The binder covers a largely helical surface of a DUF3885 domain-containing protein from Listeria, where aromatic and aliphatic side chains lie among polar and charged ones, bordered by strands and loops.

Target sequence: MIIEKLKKDEHLSVQITNSLGNEIISVYGKYINNNSVDLDTAIRLKKIDLNWTLYEVQRDQEYLIREFSDETLAKLSLYLYVSNHFNPVEPDDVVIEKLWELESDSDLEVADNCLADALGSQYYSFRESRIDCINLKLREDNHYDIYYLSPTGEIAMISEDRKLPNAFIVVYNFGFVLKQFKEVIYPQLIAYDLSPSQVELLKRVYLKK

Starting minibinder, 65 residues: MDRELYRAVWRALLEGKRRRRRRGRNLPASVWLALEQSPDPEVQRLFDAFLDDDEAEVEAILAAR

Computed backbone of the complex, before any changes:
């Protein structure tokens, strides 16, 4: 099952406690990356009565991520969050270095070509706000907002008032994560017969937004 | 992470950025994504200030605790 996959991962430590029908699943990394700023992170899923709540735990503080009424969805969310956090697929540093050189609005076409080649144009939008992708939107002062727009029109803000070249880099990084979800993660989820709204919820969990 | 280590990590990121800026380089993609995705509001404020090259604000946030 989902939790058994986590237990078999040699890079993870899974702790499960049960008391009076309440279940707490905590996932830790066994091999801490020396370059990580989140060295003591746990990902925790709590069941209280019939409700499931996903947390990221930092320095003894529990940060609420999402709430669920469905056990399967909650456990899938834990799995995806853990996978993104402890075993992320790395964006390409060569792409980042190219984007870092693009410091002006006059570089938008060059940035667009770079991202289309690196990601595919379906994962981001520079001009029109488009659903189901990472959007770049100009503010009044040549700074940008970056956001994900859900198929139902909900905005998940990623970064606000971000200067170039950093704005292009944010689009690339989150476009890369969205691409991983759609091309790698989603095919693995088909067997669970999820509704479109459930798939969208898992996508937002995987984006950590 | 104890508070001293946390401060040392952020100061090391600032020092590395000053060196990389002279060479036109920035954070590794994995570090960038981890910081950008953090649910901790303090990390978000630190990272915003860091990306805006506001070193005084980074130090002010670190010193507040």
């Amino acid at each position: 099952m989902i939790i058994e996959k986590l237990k078999k991962d040699e890079h993870l430590s899974v702790q499960i406690t049960n008391s009076l029908g309440n279940e707490i699943i905590s996932v830790y990394g066994k091999y801490i990356n020396n370059n990580s700023v989140d060295l003591d992170t746990a990902i925790r899923l709590k069941k209280i009565d019939l409700n499931w709540t996903l947390y990221e735990v930092q320095r003894d503080q529990e940060y609420l991520i999402r709430e669920f009424s469905d056990e399967t969805l909650a456990k899938l969310s834990l799995y995806l969050y853990v996978s993104n956090h402890f075993n992320p697929v790395e964006p390409d540093d060569v792409v980042i270095e190219k984007l870092w050189e693009l410091e002006s609005d006059s570089d938008l076409e060059v940035a667009d070509n770079c991202l289309a080649d690196a990601l595919g144009s379906q994962y981001y939008s520079f001009r029109e706000s488009r659903i189901d992708c990472i959007n770049l939107k100009l503010r009044e002062d040549n700074h940008y907002d970056i956001y994900y727009l859900s198929p139902t029109g909900e905005i998940a803000m990623i970064s606000e008032d971000r200067k170039l070249p950093n704005a292009f880099i944010v689009v690339y990084n989150f476009g890369f994560v969205l691409k991983q979800f759609k091309e790698v993660i989603y095919p693995q989820l088909i067997a669970y017969d999820l509704s479109p709204s459930q798939v969208e919820l898992l996508k937002r969990v995987y984006l950590k937004k | 992470m104890d508070r001293e280590l946390y401060r040392a990590v952020w100061r090391a990121l600032l020092e590395g950025k000053r060196r990389r800026r002279r060479r036109g380089r920035n954070l590794p993609a994995s570090v960038w994504l981890a910081l950008e995705q953090s649910p901790d509001p303090e990390v978000q404020r630190l990272f915003d200030a860091f990306l805006d090259d506001d070193e005084a604000e980074v130090e002010a946030i670190l010193a507040a605790r």

Every structure and outcome here is a computed prediction rather than a laboratory measurement. Each variant is built from the incumbent, the best design so far, and compared with it; mutations are discarded unless stated otherwise. Mutated residues belong to the binder, and the partners they touch belong to the target.

## Positions 24 and 25

Problem: Does leucine in place of Gly24, with phenylalanine in place of Arg25, strengthen binding? Gly24 grazes target Glu97 and Trp100; Arg25 rests against Glu97.

Solution: No, predicted binding weakens, and the binder's placement becomes uncertain. Neither mutation can be blamed alone.

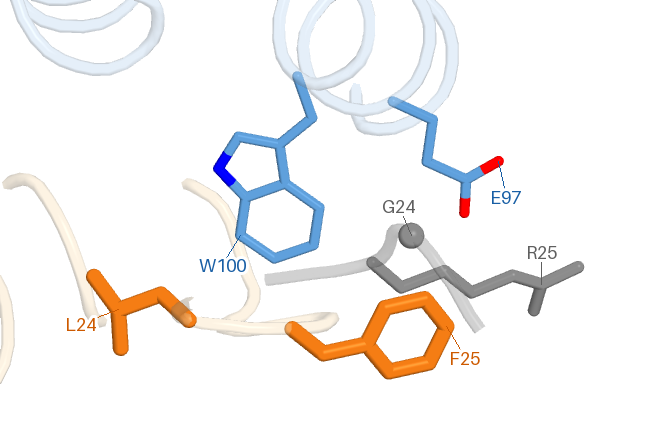
Positions 24 and 25 with target Glu97 and Trp100, showing old side chains in gray, new in orange and target residues in blue. Only one of the repeated predictions is pictured each time, with dashes for its possible hydrogen bonds; a bond that most other predictions lack is treated as absent in the text.

## Positions 6, 34, 36 and 37

Problem: Would serine in place of Tyr6, glycine in place of Ala34, aspartate in place of Glu36 and alanine in place of Gln37 make the binder better? Tyr6 touches target Arg59, and Ala34 nothing steadily. Glu36 and Gln37 both meet Phe174 and hydrogen-bond to Lys209 and Leu207, respectively.

Solution: Probably not; it looks worse, with no reliable placement. Trimming several side chains may remove too much packing.

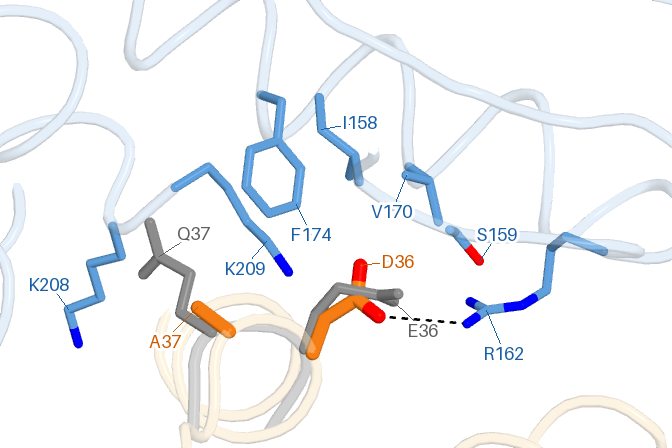
Asp36 and Ala37 mutations with target Phe174, Lys208 and Lys209.

## Positions 36 and 39

Problem: Would leucine in place of Glu36 and glutamate in place of Pro39 hurt binding? Glu36 contacts target Phe174 and Lys209; Pro39 nestles against Glu56, Tyr63 and Ile65.

Solution: Yes, they are predicted to hurt badly, leaving no dependable complex. Repulsion between the new glutamate and target Glu56 may contribute.

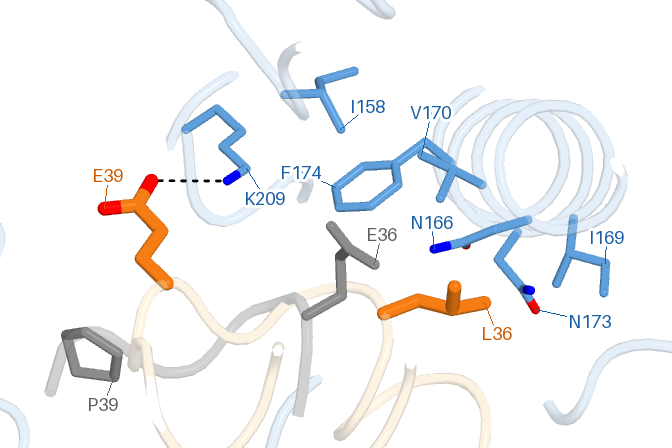
Leu36 and Glu39 mutations with target Val170, Phe174 and Lys209.

## Positions 6, 29, 37 and 48

Problem: Which way does affinity move with arginine in place of Tyr6, serine in place of Ala29, phenylalanine in place of Gln37 and asparagine in place of Asp48? Tyr6 meets target Arg59; Ala29, Pro91 and Asp93; Gln37, Phe174, Leu207 and Lys208; Asp48, Arg162.

Solution: Predicted affinity stays about put. The binder shifts: Arg6 lacks a partner, Ser29 hydrogen-bonds to Asp93, and Asn48 to Arg162. Phe37 lies against Phe174, Val177 and Lys208, perhaps offsetting its lost hydrogen bond.

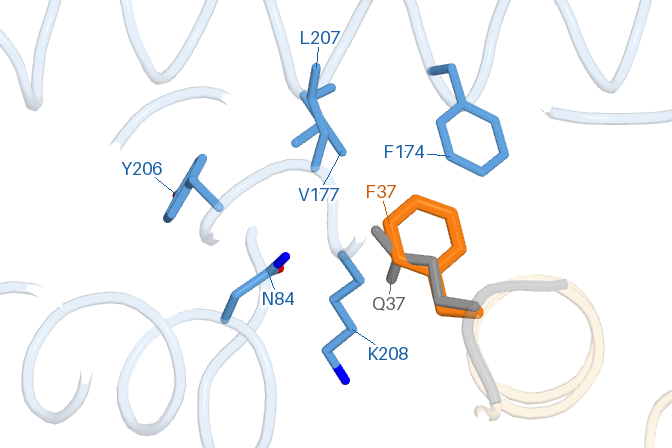
The Phe37 mutation with target Phe174, Val177 and Lys208.

## Position 36

Problem: Is aspartate in place of Glu36 a gain-of-affinity mutation? This second-helix residue touches target Phe174, and its backbone hydrogen-bonds to Lys209.

Solution: Yes, predicted affinity improves, and Asp36 is kept. Both contacts persist, so they do not explain the gain; the shorter acid may simply fit more comfortably.

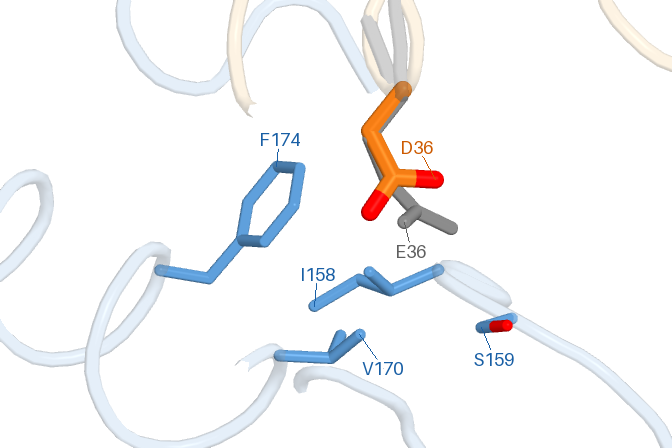
The Asp36 mutation with target Ile158, Val170 and Phe174.

## Positions 28 and 47

Problem: Does threonine in place of Pro28, with leucine in place of Phe47, strengthen binding? Pro28 brushes target Asp93; Phe47 has no steady partner.

Solution: Yes, modelled binding strengthens, and both carry forward. Thr28 settles against Asp93 and Leu47 grazes Arg162. The binder shifts, gaining possibly helpful salt bridges from its Arg3 and Arg25 to target Asp40 and Glu101.

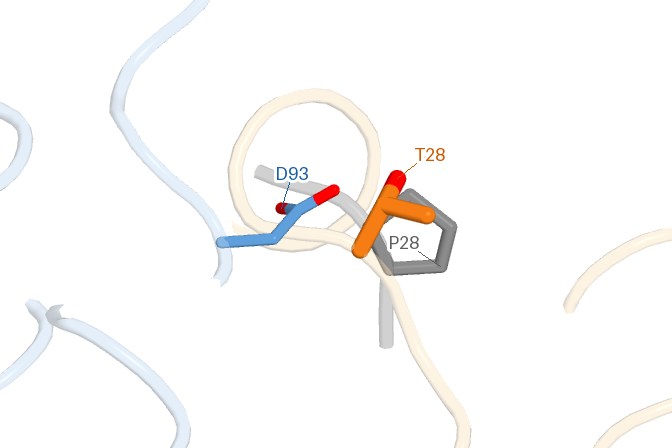
The Thr28 mutation with target Asp93.

## Positions 24 and 30

Problem: Would serine in place of Gly24 and threonine in place of Ser30 hurt binding? Gly24 skims target Trp100; Ser30 skims Val89, Glu90 and Pro91.

Solution: Yes, the predicted harm is large. Ser24 leans on Trp100 and Thr30 still only skims the target, but both recently gained salt bridges disappear. The loop may need glycine's flexibility.

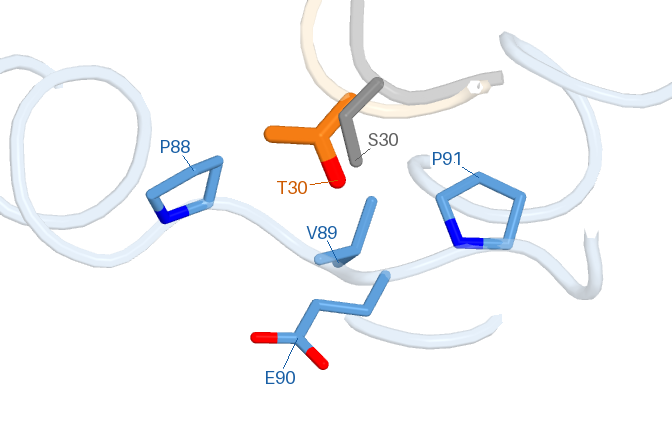
The Thr30 mutation with target Pro88 through Pro91.

## Position 3

Problem: Would lysine in place of Arg3, which forms a salt bridge with target Asp40, make the binder better?

Solution: Probably not; it looks unchanged. Lysine keeps the bridge, suggesting that either positive side chain serves.

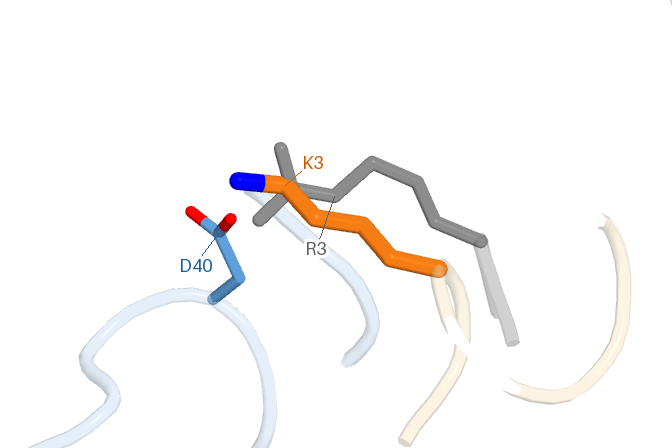
The Lys3 mutation with target Asp40.

## Positions 13 and 25

Problem: Which way does affinity move with phenylalanine in place of Leu13 and glutamate in place of Arg25? Leu13 has no steady partner; Arg25 touches target Trp100 and pairs with Glu101.

Solution: Upward, by prediction, and both join the incumbent. Phe13 remains unengaged, while Glu25 keeps Trp100 but loses the salt bridge. These contacts leave the gain unexplained.

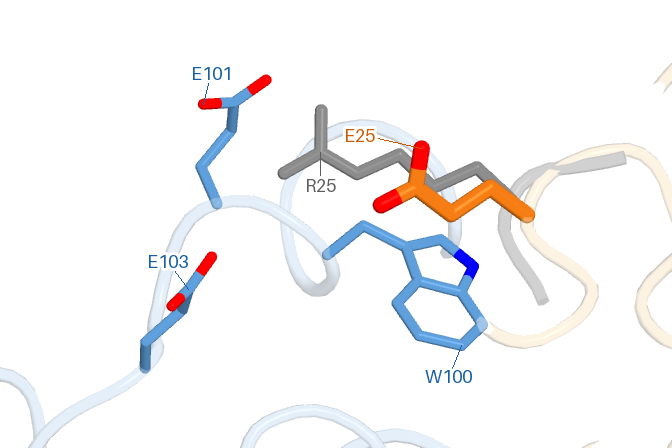
The Glu25 mutation with target Trp100, Glu101 and Glu103.

## Position 19

Problem: Is glutamate in place of Arg19, a first-helix residue without lasting target contact, a gain-of-affinity mutation?

Solution: No, computed affinity falls. Glu19 has no partner either, so direct contacts offer no explanation.

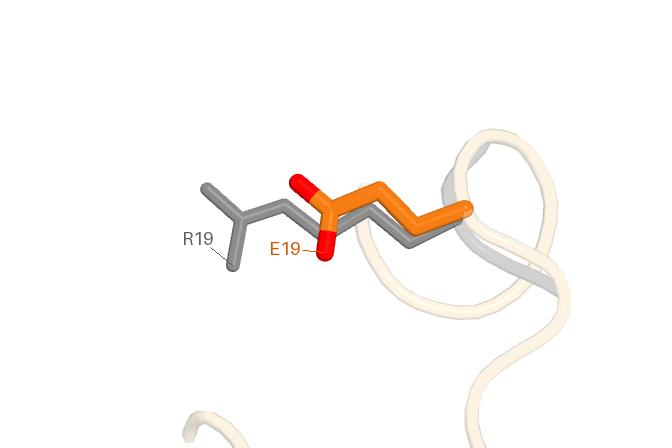
The Glu19 mutation, with the old binder overlaid on the new pose and no target residue nearby.

## Positions 7 and 23

Problem: Does glutamate in place of Arg7, with leucine in place of Arg23, strengthen binding? Arg7 is unengaged; Arg23 touches target Trp100 and pairs with Glu103.

Solution: No, predicted binding stays roughly level. Neither new residue holds the target, but binder Arg21 and Arg22 take over Glu103 and Trp100, apparently compensating.

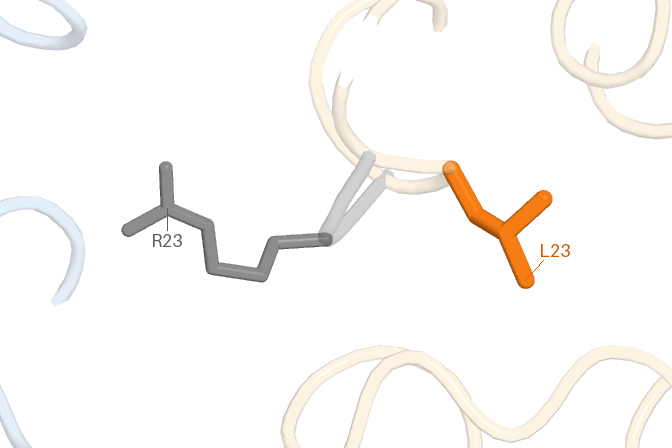
The Leu23 mutation, with the old binder overlaid on the new pose and no target residue nearby.

## Positions 1, 37, 39 and 43

Problem: Would arginine in place of Met1, phenylalanine in place of Gln37, serine in place of Pro39 and leucine in place of Val43 improve the binder? Met1 grazes target Gln58, and Val43 is unengaged. Gln37 and Pro39 hold their patches around Phe174 and Tyr63.

Solution: Probably not; it looks far worse, with no trustworthy placement. Since an earlier variant tolerates Phe37, losing proline is a plausible, unproven cause.

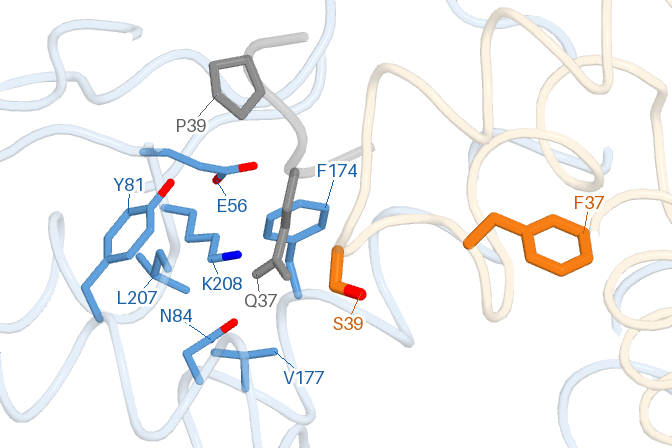
Phe37 and Ser39 mutations overlaid on the earlier pose, with target Glu56 and Phe174.

## Position 23

Problem: Would leucine in place of Arg23, the partner of target Trp100 and Glu103, hurt on its own?

Solution: No, likely no real effect. Leu23 disengages, and binder Arg22 again appears to cover for it at Trp100.

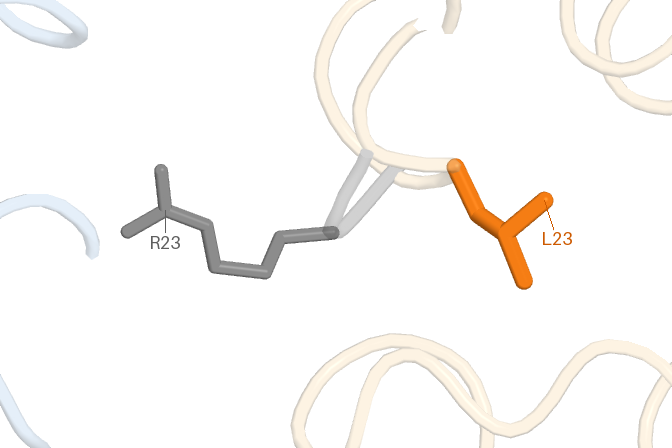
The Leu23 mutation, with the old binder superimposed on the new pose and no target residue in range.

## Position 33

Problem: Which way does affinity move with glutamate in place of Leu33, which sits against target Asn173, Phe174 and Val177?

Solution: Sharply downward in the prediction, with no convincing complex. Burying a charge against this mostly hydrophobic patch is probably costly.

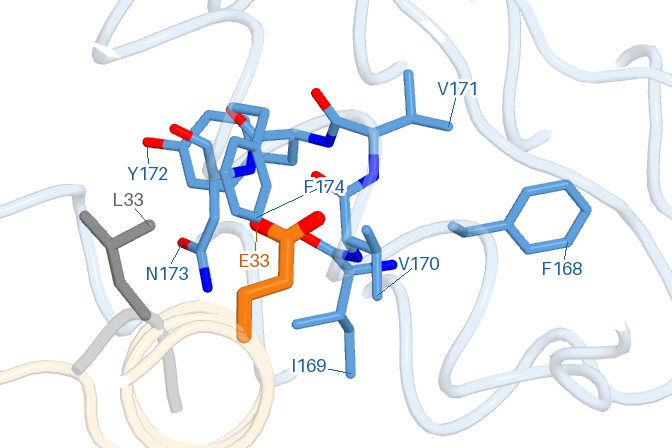
The Glu33 mutation overlaid on the earlier pose, with target Asn173 and Phe174.

## Positions 14, 20, 23 and 26

Problem: Is there an affinity gain from glutamate in place of Leu14, leucine in place of Arg23 and glycine in place of both Arg20 and Asn26? Only Arg23 steadily contacts the target, at Trp100 and Glu103.

Solution: Yes, predicted affinity improves, and all four are kept. None engages the target, but binder Arg21 now pairs with Glu101 and Arg22 holds Trp100. A more flexible loop might help them reach.

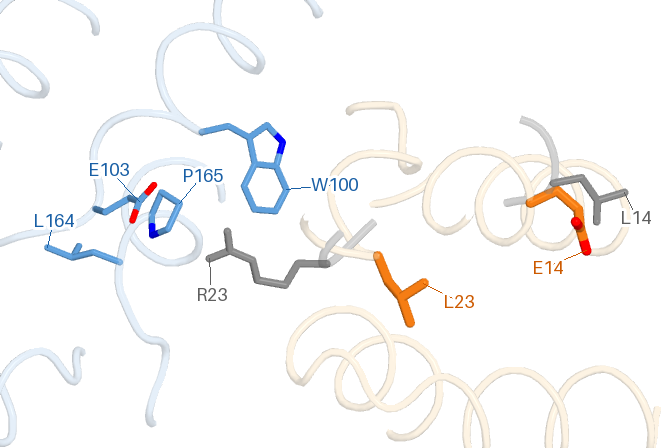
Leu23 and Glu14 mutations with target Trp100, Glu103 and Pro165.

## Position 37

Problem: Does aspartate in place of Gln37 strengthen binding? The glutamine touches target Phe174 and Lys208 and hydrogen-bonds to the backbone of Leu207.

Solution: No, modelled binding weakens. Asp37 keeps the packing but loses the hydrogen bond. The tolerated Phe37 variant also lacks that bond, so aspartate's charge, or its lack of compensating bulk, may matter.

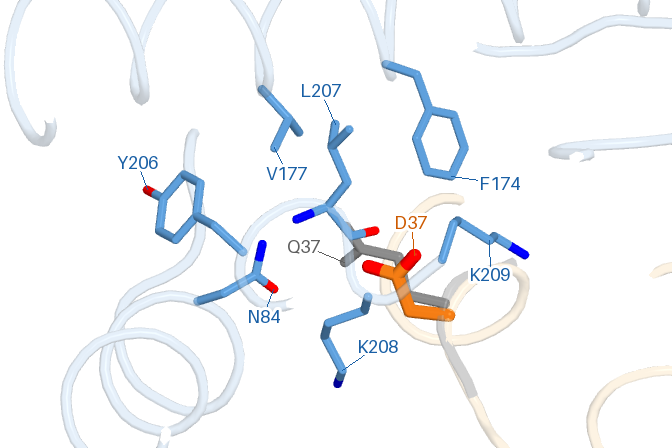
The Asp37 mutation with target Phe174, Leu207 and Lys208.

## Positions 39, 40, 44 and 51

Problem: Would tyrosine in place of Pro39, glycine in place of Asp40, tyrosine in place of Gln44 and phenylalanine in place of Leu51 improve the binder? The first two share target Tyr63, Gln44 grazes Lys209, and Leu51 meets Arg162 and Asn166.

Solution: Probably not; it looks much worse, and its placement is unresolved. Disrupting the loop against Tyr63 is one possible cause.

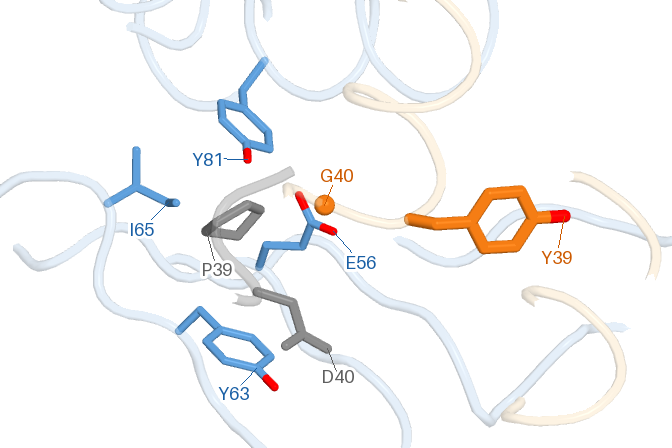
Tyr39 and Gly40 mutations overlaid on the earlier pose, with target Glu56, Tyr63 and Ile65.

## Positions 3, 4, 33 and 37

Problem: Would isoleucine in place of Arg3, leucine in place of Glu4, asparagine in place of Leu33 and arginine in place of Gln37 hurt binding? Arg3 and Glu4 touch target Tyr31 and Ile32; Leu33 and Gln37 share Phe174.

Solution: Yes, a large loss is predicted. Ile3 and Leu4 lie by Tyr31, Asn33 hydrogen-bonds to Asn173, and Arg37 to Asn84. Both of the latter leave Phe174, suggesting that these polar bonds cannot replace the packing.

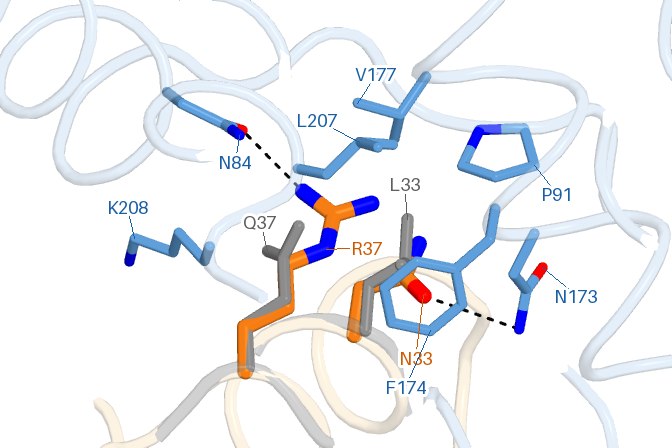
Asn33 and Arg37 mutations with target Asn84, Asn173 and Phe174.

## What the target wants

The best design, predicted to be far better than the start, is the variant mutated at positions 14, 20, 23 and 26, which inherits Phe13, Glu25, Thr28, Asp36 and Leu47.

Its sequence: MDRELYRAVWRAFEEGKRRGRRLGEGLTASVWLALDQSPDPEVQRLLDAFLDDDEAEVEAILAAR

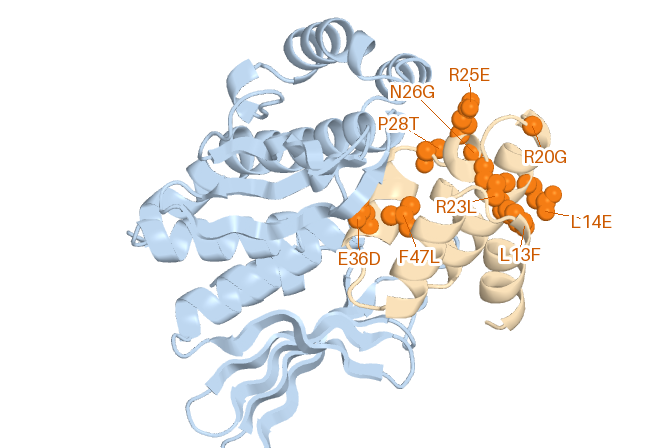
The final complex, with the target pale blue, the binder pale orange and mutated side chains as orange spheres.

The predictions favor a binder whose second helix surrounds target Phe174 with a hydrophobic Leu33, a short acidic Asp36 and a neutral Gln37 that reaches the backbone of target Leu207. They also appear to favor Pro39 against target Tyr63 and Ile65, although it is never mutated alone.

Around this core, binder Ala29, Trp32 and Leu51 supply modelled packing, and Asp48 pairs with target Arg162. The binder's long loop offers arginines to target Trp100, Glu101 and Glu103, with some freedom over which arginine serves.

The predictions argue against acids at binder positions 19, 33 and 37. More tentatively, since the evidence comes from combined mutations, they discourage asparagine at 33 and replacing Gly24 or Pro39.